User: The target is shikimate kinase from the Asgard group.

Target sequence: MKNIALIGFMGTGKTVVGQALSSSINRPFVDTDLLIQKRAGKTIRQIFDSDGEQRFRDLESEVIEEVSGLDGYVISHGGGAVLRPENRWNIRKNSIVILLRASATTVFSRVSRSGERPLLTDRDRFDKICSLLRAREELYYKTMDLVIDTDSMTVLEVVEAIRRRLSL

Starting binder sequence: MTEKEKKEAKKKFREMIKFIKKNGDDPDKIKEFLLDKLYLFVNREAVRLFASEVKKAPGISDAAREVAKDFIFILYELI

The two are predicted to dock like this:
């Protein structure tokens, strides 16, 4: 039984949607970012601060390879899970991959932990934020099997959209 | 990045750190300044270079350093 893998930028609700989907279809759930933190004994922010990005990415690849051996799980992947080619292969080999997509303004406001919509009044800043997201967006599209636009949806609506598309 | 590109990037990042040091009592001013410098972060290597310069720079207040670290983390989540 293939896994259901959720990918997308941080702040698109992958964990909350993944947990709700898991309960709704009665399948087990795992969050790779939580596994990374458990393995490191640190938060993701602490890993970045003390050990650096490269160490975090190495842990991420280890965890992704490990969870790629699961069957019938709902798996939430971190926002950067798609950066390395070997990770994209491991995610795709035994999963139906769902991209949870949000607008650039939503992603930025969520990642920065700001309720402010900085793009409403500054087109130059908006263009730069969109440019930053573009390379990673391309990797999400390379990895995904289908996409759900989440901006105007509740968690339950996203879960129902996933269930309809997968006939679950 | 080429060695020439790294050298030019480090020079610009050190100028940014001077601003951060000078404005250590005004986190919001630092945040707006860093947002105006988003164009400098063309890839993750540039982000890693900036993170390295921030980490080793003396004279940054704890509050200003946390603002810079928050910005660096945001960049890692986007790029």

Reply: All structures here are modelled, so every effect on binding is a prediction rather than a measurement.

User: What does R48F/E66D do to the starting binder?

Reply: It is computed to be strongly unfavorable. In the starting binder, R48 on helix 3 forms a salt bridge with target E53, and E66 on helix 4 forms one with target R45. The variant cannot be placed reliably, so its contacts are unknown and neither replacement can be singled out.

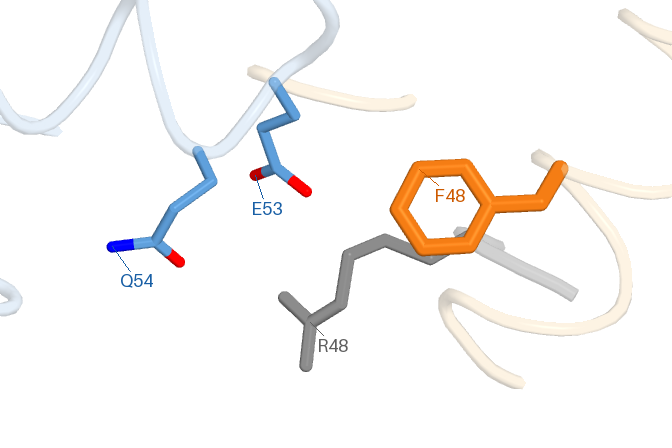
R48F beside target E53 and Q54, with the old side chain gray, the new one orange and target residues blue. Each close-up shows one of several predicted models, with close polar atoms joined by dashes; the description keeps to bonds found in a majority of the models.

User: What about Y39M/E66D?

Reply: This is predicted to be harmless but no gain, so the starting binder remains the working design. On helix 2, M39 rests against target K128, which the tyrosine only grazed, while the shorter D66 hardly reaches target R45. Since E66D is tolerated here, R48F seems the likelier cause of the previous loss.

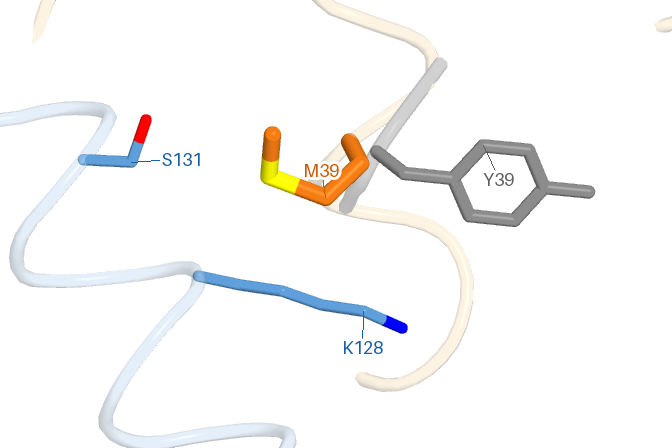
Y39M near target K128 and S131.

User: And F41V/K55H?

Reply: The design underperforms badly in silico, with no trustworthy placement on the target. Binder F41, in a loop, only brushed target L132, and K55 on helix 3 only brushed target D49 and S50. Such faint contacts do not explain the loss.

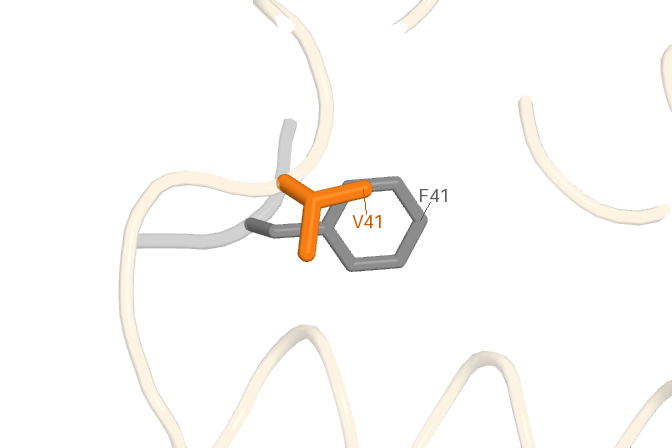
F41V, with no target residue close enough to draw.

User: How does Y76F fare?

Reply: The modelled interface improves, and this becomes the working design. Like the tyrosine, F76 on helix 4 lies against target F48 and E53, with its backbone hydrogen-bonded to target R136. It adds a backbone hydrogen bond to target R57. The ring appears to be enough here, and dropping the hydroxyl may avoid partly burying a polar group.

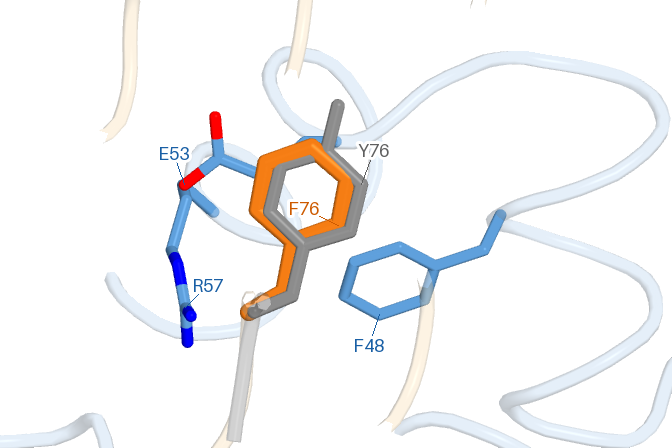
Y76F among target F48, E53 and R57.

User: What happens with D36F/F73Q?

Reply: The pair is predicted to be very harmful. On helix 2, F36 leans on target R125 but cannot keep the aspartate's salt bridge, and binder E32 loses its bridge to that arginine too. On helix 4, F73 covered target I44, R45 and F48, whereas Q73 only skims I44 and R45. Either loss could matter, and contacts gained elsewhere do not compensate.

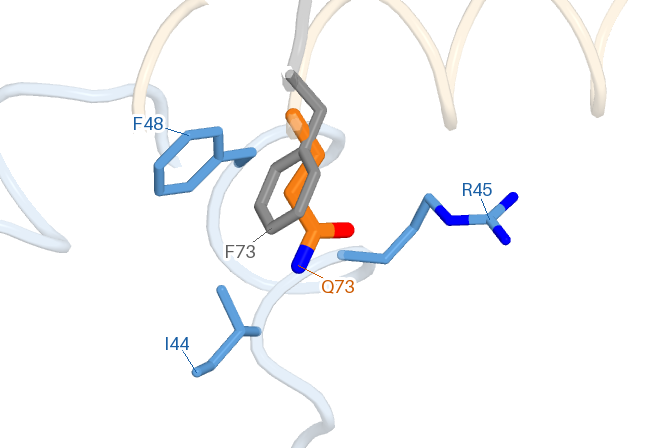
F73Q facing target I44, R45 and F48.

User: How about Y39D/I74F?

Reply: It outperforms the working design in silico and takes its place. D39 gives up the tyrosine's contact with target K128 and finds no lasting partner. F74 on helix 4 sits against target V111, as the isoleucine did, and the backbone of binder E32 gains a hydrogen bond to target R125. A larger ring may fill the nonpolar space better, but the two replacements cannot be credited separately.

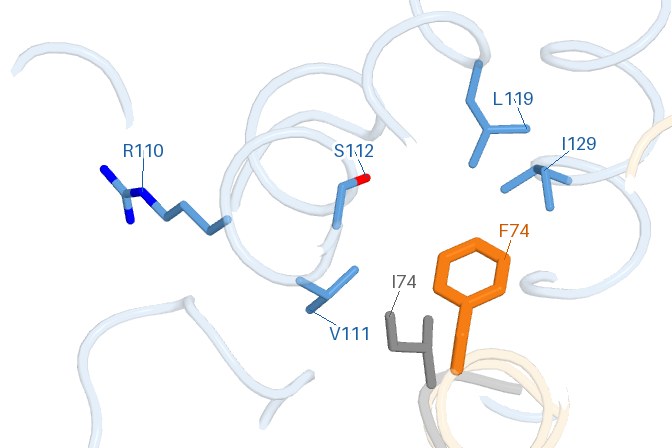
I74F near target V111, S112, L119 and I129.

User: What is the effect of K37Q/F76L?

Reply: The modelled interface deteriorates sharply. Neither residue at binder position 37, on helix 2, holds on to the target. L76 keeps the ring's partners, but elsewhere binder K69 loses its salt bridge with target D49, and binder R44 and E66 approach the like-charged target R136 and D49, respectively. Leucine may seat the helix less well than a flat ring does.

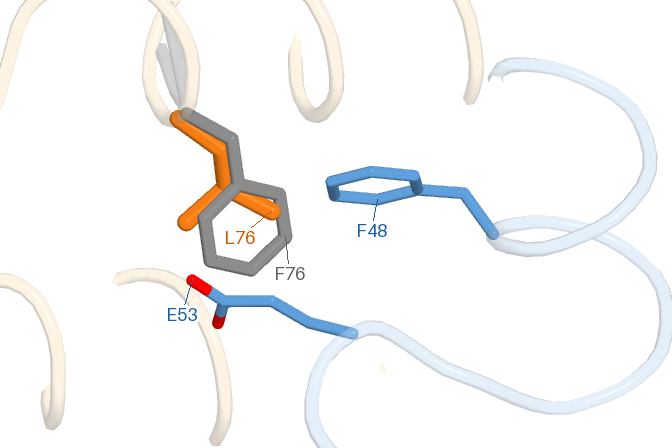
F76L beside target F48 and E53.

User: And L35T/E77F?

Reply: That combination is computed to be highly unfavorable. On helix 2, T35 still meets target R125 but loses the leucine's contact with target L119. On helix 4, F77 keeps target M10 and reaches I44 and F48, yet the backbone hydrogen bond to target R136 disappears. The ring may displace the helix end, though the smaller residue at 35 could also be responsible.

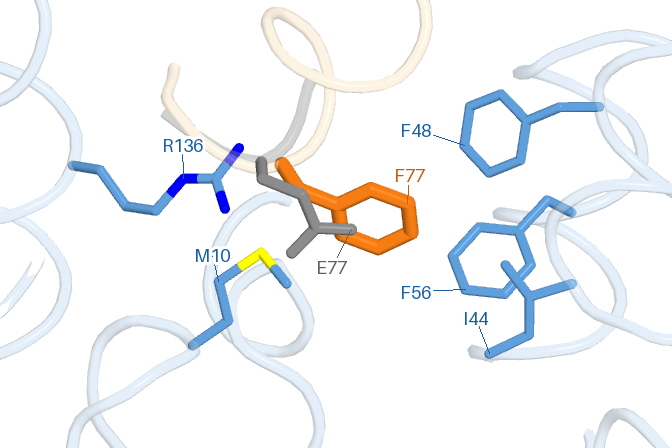
E77F among target M10, I44, F48, F56 and R136.

User: What does F41A/L78Y give?

Reply: It underperforms by a wide margin in silico. A41 grazes target L132, much as the phenylalanine did. At the end of helix 4, L78 lay against target L133, while Y78 also reaches target F9, M10, V107 and V111 and hydrogen-bonds to the backbone of M10. However, binder E32 loses its salt bridge with target R125, and binder L38 leaves target K128. The tyrosine may shift the binder, or F41 may support its fold.

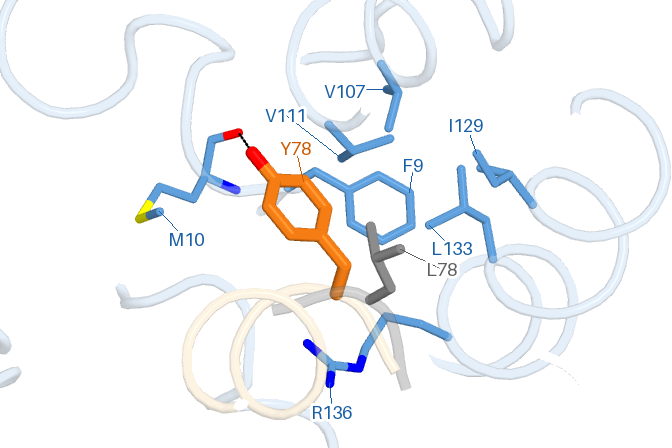
L78Y near target F9, M10, V107, V111 and L133.

User: How does E66D/F74Y compare?

Reply: It is predicted to be harmful. D66 again gives up the salt bridge with target R45, and binder K69 loses its bridge with target D49. Y74 extends the phenylalanine's contact with target V111 to F108 and S112. Its hydroxyl may suit this largely nonpolar patch poorly, but E66D could contribute in this background.

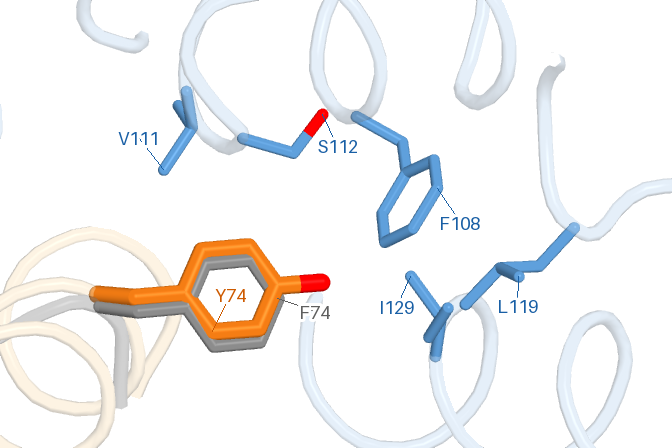
F74Y near target F108, V111 and S112.

User: What about R44H/F73Y?

Reply: The modelled interface deteriorates greatly. On helix 3, H44 stays against target L83 but trades the arginine's salt bridge with target E53 for a hydrogen bond. Y73 keeps target R45 and F48 but loses I44. Weaker charge pairing and poorer nonpolar cover are both plausible causes.

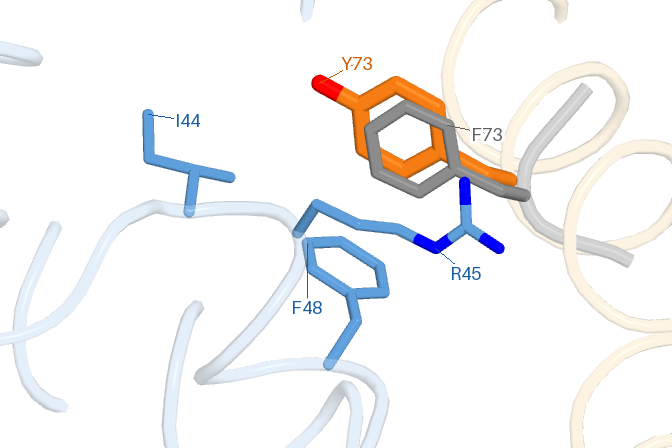
F73Y facing target I44, R45 and F48.

User: And K37Q/E77Q?

Reply: This pair is computed to be favorable and is carried into the working design. Position 37 still has no regular target partner, and Q77 keeps the glutamate's contact with target M10 and its backbone hydrogen bond to target R136. Elsewhere, binder D39 gains a salt bridge with target K128, and binder R48 settles against target E53. A neutral amide may be easier to bury beside M10 than a charge, although neither replacement is tested alone.

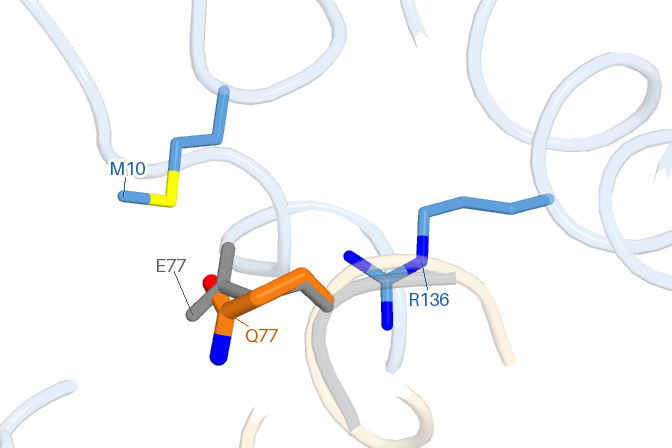
E77Q beside target M10 and R136.

User: What does Q77W do by itself?

Reply: It is predicted to be severely harmful. The tryptophan keeps target M10 and reaches I44 and F56, but loses the backbone hydrogen bond to target R136, just as F77 did. Binder D70 also loses a salt bridge with target R113. A bulky ring here probably pushes the helix out of position.

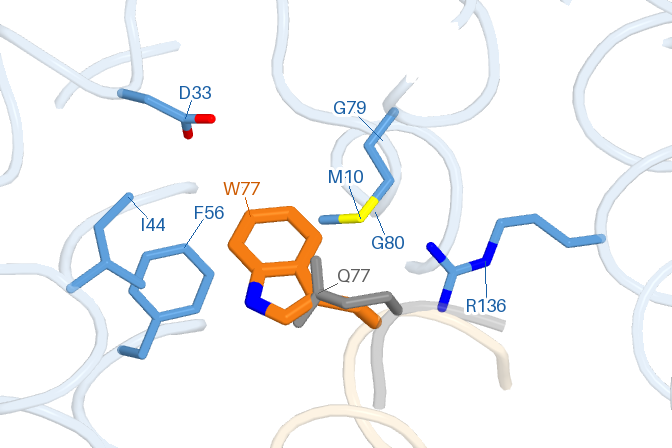
Q77W among target M10, I44, F56 and R136.

User: And F73Q alone?

Reply: It underperforms heavily in silico. Glutamine loses target F48 and makes only glancing contact with I44 and R45, with no other contact changes to account for the result. The phenylalanine's broad nonpolar face therefore appears central, and removing it could be enough to explain the earlier D36F/F73Q result.

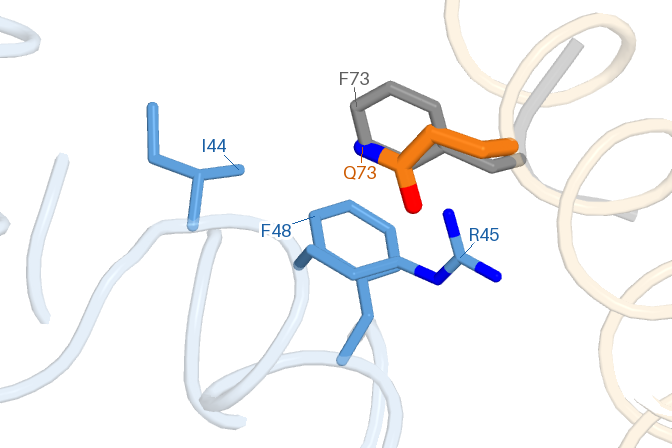
F73Q next to target I44, R45 and F48.

User: How does L38F turn out?

Reply: It is computed to be unfavorable. On helix 2, F38 retains the leucine's contacts with target K128 and I129 and adds L119 and L132. Meanwhile, binder E32 loses both its salt bridge and its backbone hydrogen bond to target R125, and binder L35 slips off that arginine. The ring seems to gain local contact at the expense of the helix's hold on R125.

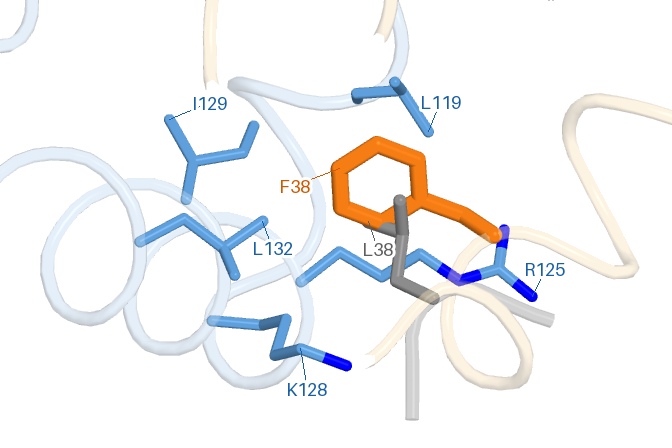
L38F among target L119, R125, K128, I129 and L132.

User: What happens with E32R/K69D?

Reply: The modelled interface deteriorates. On helix 2, R32 loses the glutamate's bonds to target R125 and scarcely meets it. On helix 4, D69 puts a negative charge beside target D49, where the lysine made a salt bridge. Binder F74 and L78 also leave target I129. Both replacements turn opposite charges into matching ones, so each may share the cost.

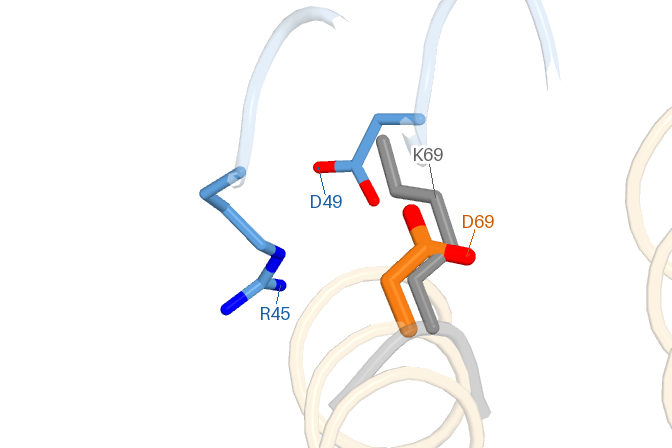
K69D beside target R45 and D49.

User: What about F74W/Q77M?

Reply: The design underperforms in silico. W74 keeps target I129 and reaches L119, but abandons the phenylalanine's contacts with F108 and V111. M77 preserves the contact with target M10 and the backbone hydrogen bond to R136, and adds target F48. Binder D70 loses its bridge with target R113. Tryptophan may be too large for its site, but the methionine cannot be cleared.

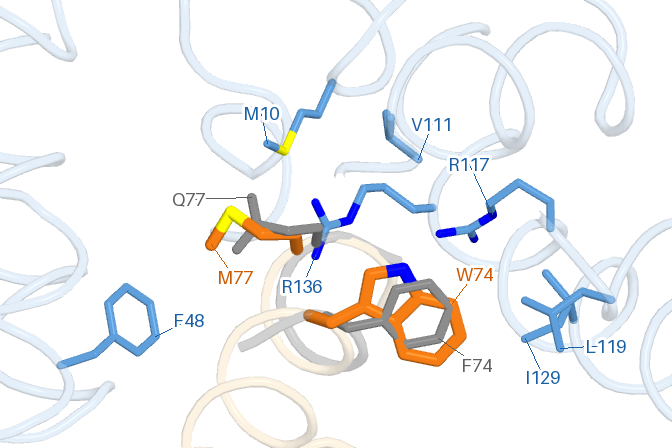
Q77M and F74W with target M10, F48, V111, L119, I129 and R136.

User: And K31E?

Reply: It is predicted to be harmless, with no clear benefit, so it is not kept. On helix 2, K31 lay against target E116, whereas E31 forms a salt bridge with target R113. This target loop offers both charges, which may be why either residue is tolerated.

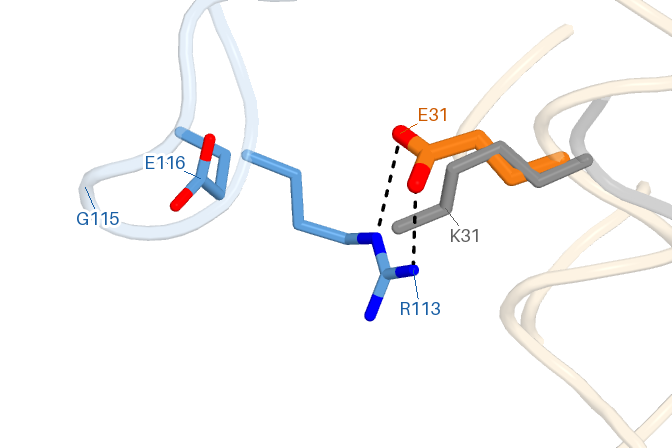
K31E near target R113, G115 and E116.

User: Which design is best overall?

Reply: The working design carrying K37Q/Y39D/I74F/Y76F/E77Q. It far outperforms the starting binder in silico, and its interface is modelled with confidence.

Final sequence: MTEKEKKEAKKKFREMIKFIKKNGDDPDKIKEFLLDQLDLFVNREAVRLFASEVKKAPGISDAAREVAKDFIFFLFQLI

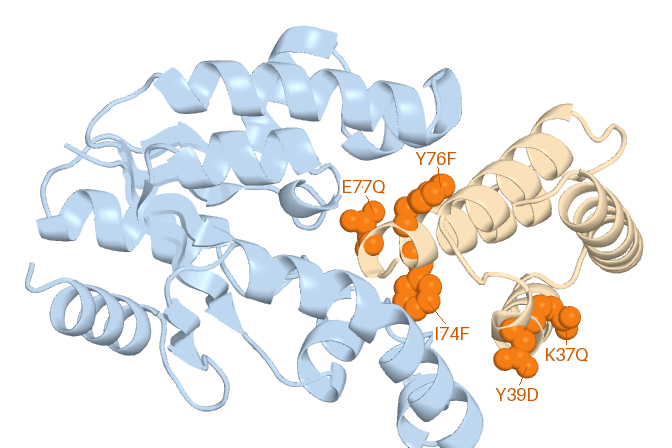
The final complex, with the target pale blue, the binder pale orange and side chains that differ from the start as orange spheres.

User: What does this target want from a binder?

Reply: The predictions favor a closely fitted, mostly nonpolar face on helix 4. Phenylalanine is preferred at binder position 73 against target I44, R45 and F48, at 74 against target F108, V111 and I129, and at 76 against target F48 and E53. Position 77 appears to suit a slim, neutral side chain such as glutamine, which meets target M10 while leaving the backbone bonded to target R136. Leucines at binder positions 35, 38 and 78 complete the nonpolar contact.

Around that face, the predictions favor complementary charges. Binder E32 and D36 pair with target R125, binder D39 with target K128, and binder R44 and R48 with target E53. On helix 4, binder E66 and D70 pair with target R45, and binder K69 with target D49. Position 31 accepts either charge.

The models argue against bulky rings at 38 and 77 and a polar replacement at 73. Less certainly, because these come paired with other replacements, they disfavor enlarging 74 or 78, shrinking 41, removing the ring at 76 and reversing paired charges. Extra contacts tend not to pay when they cost the binder its bonds to target R125 or R136.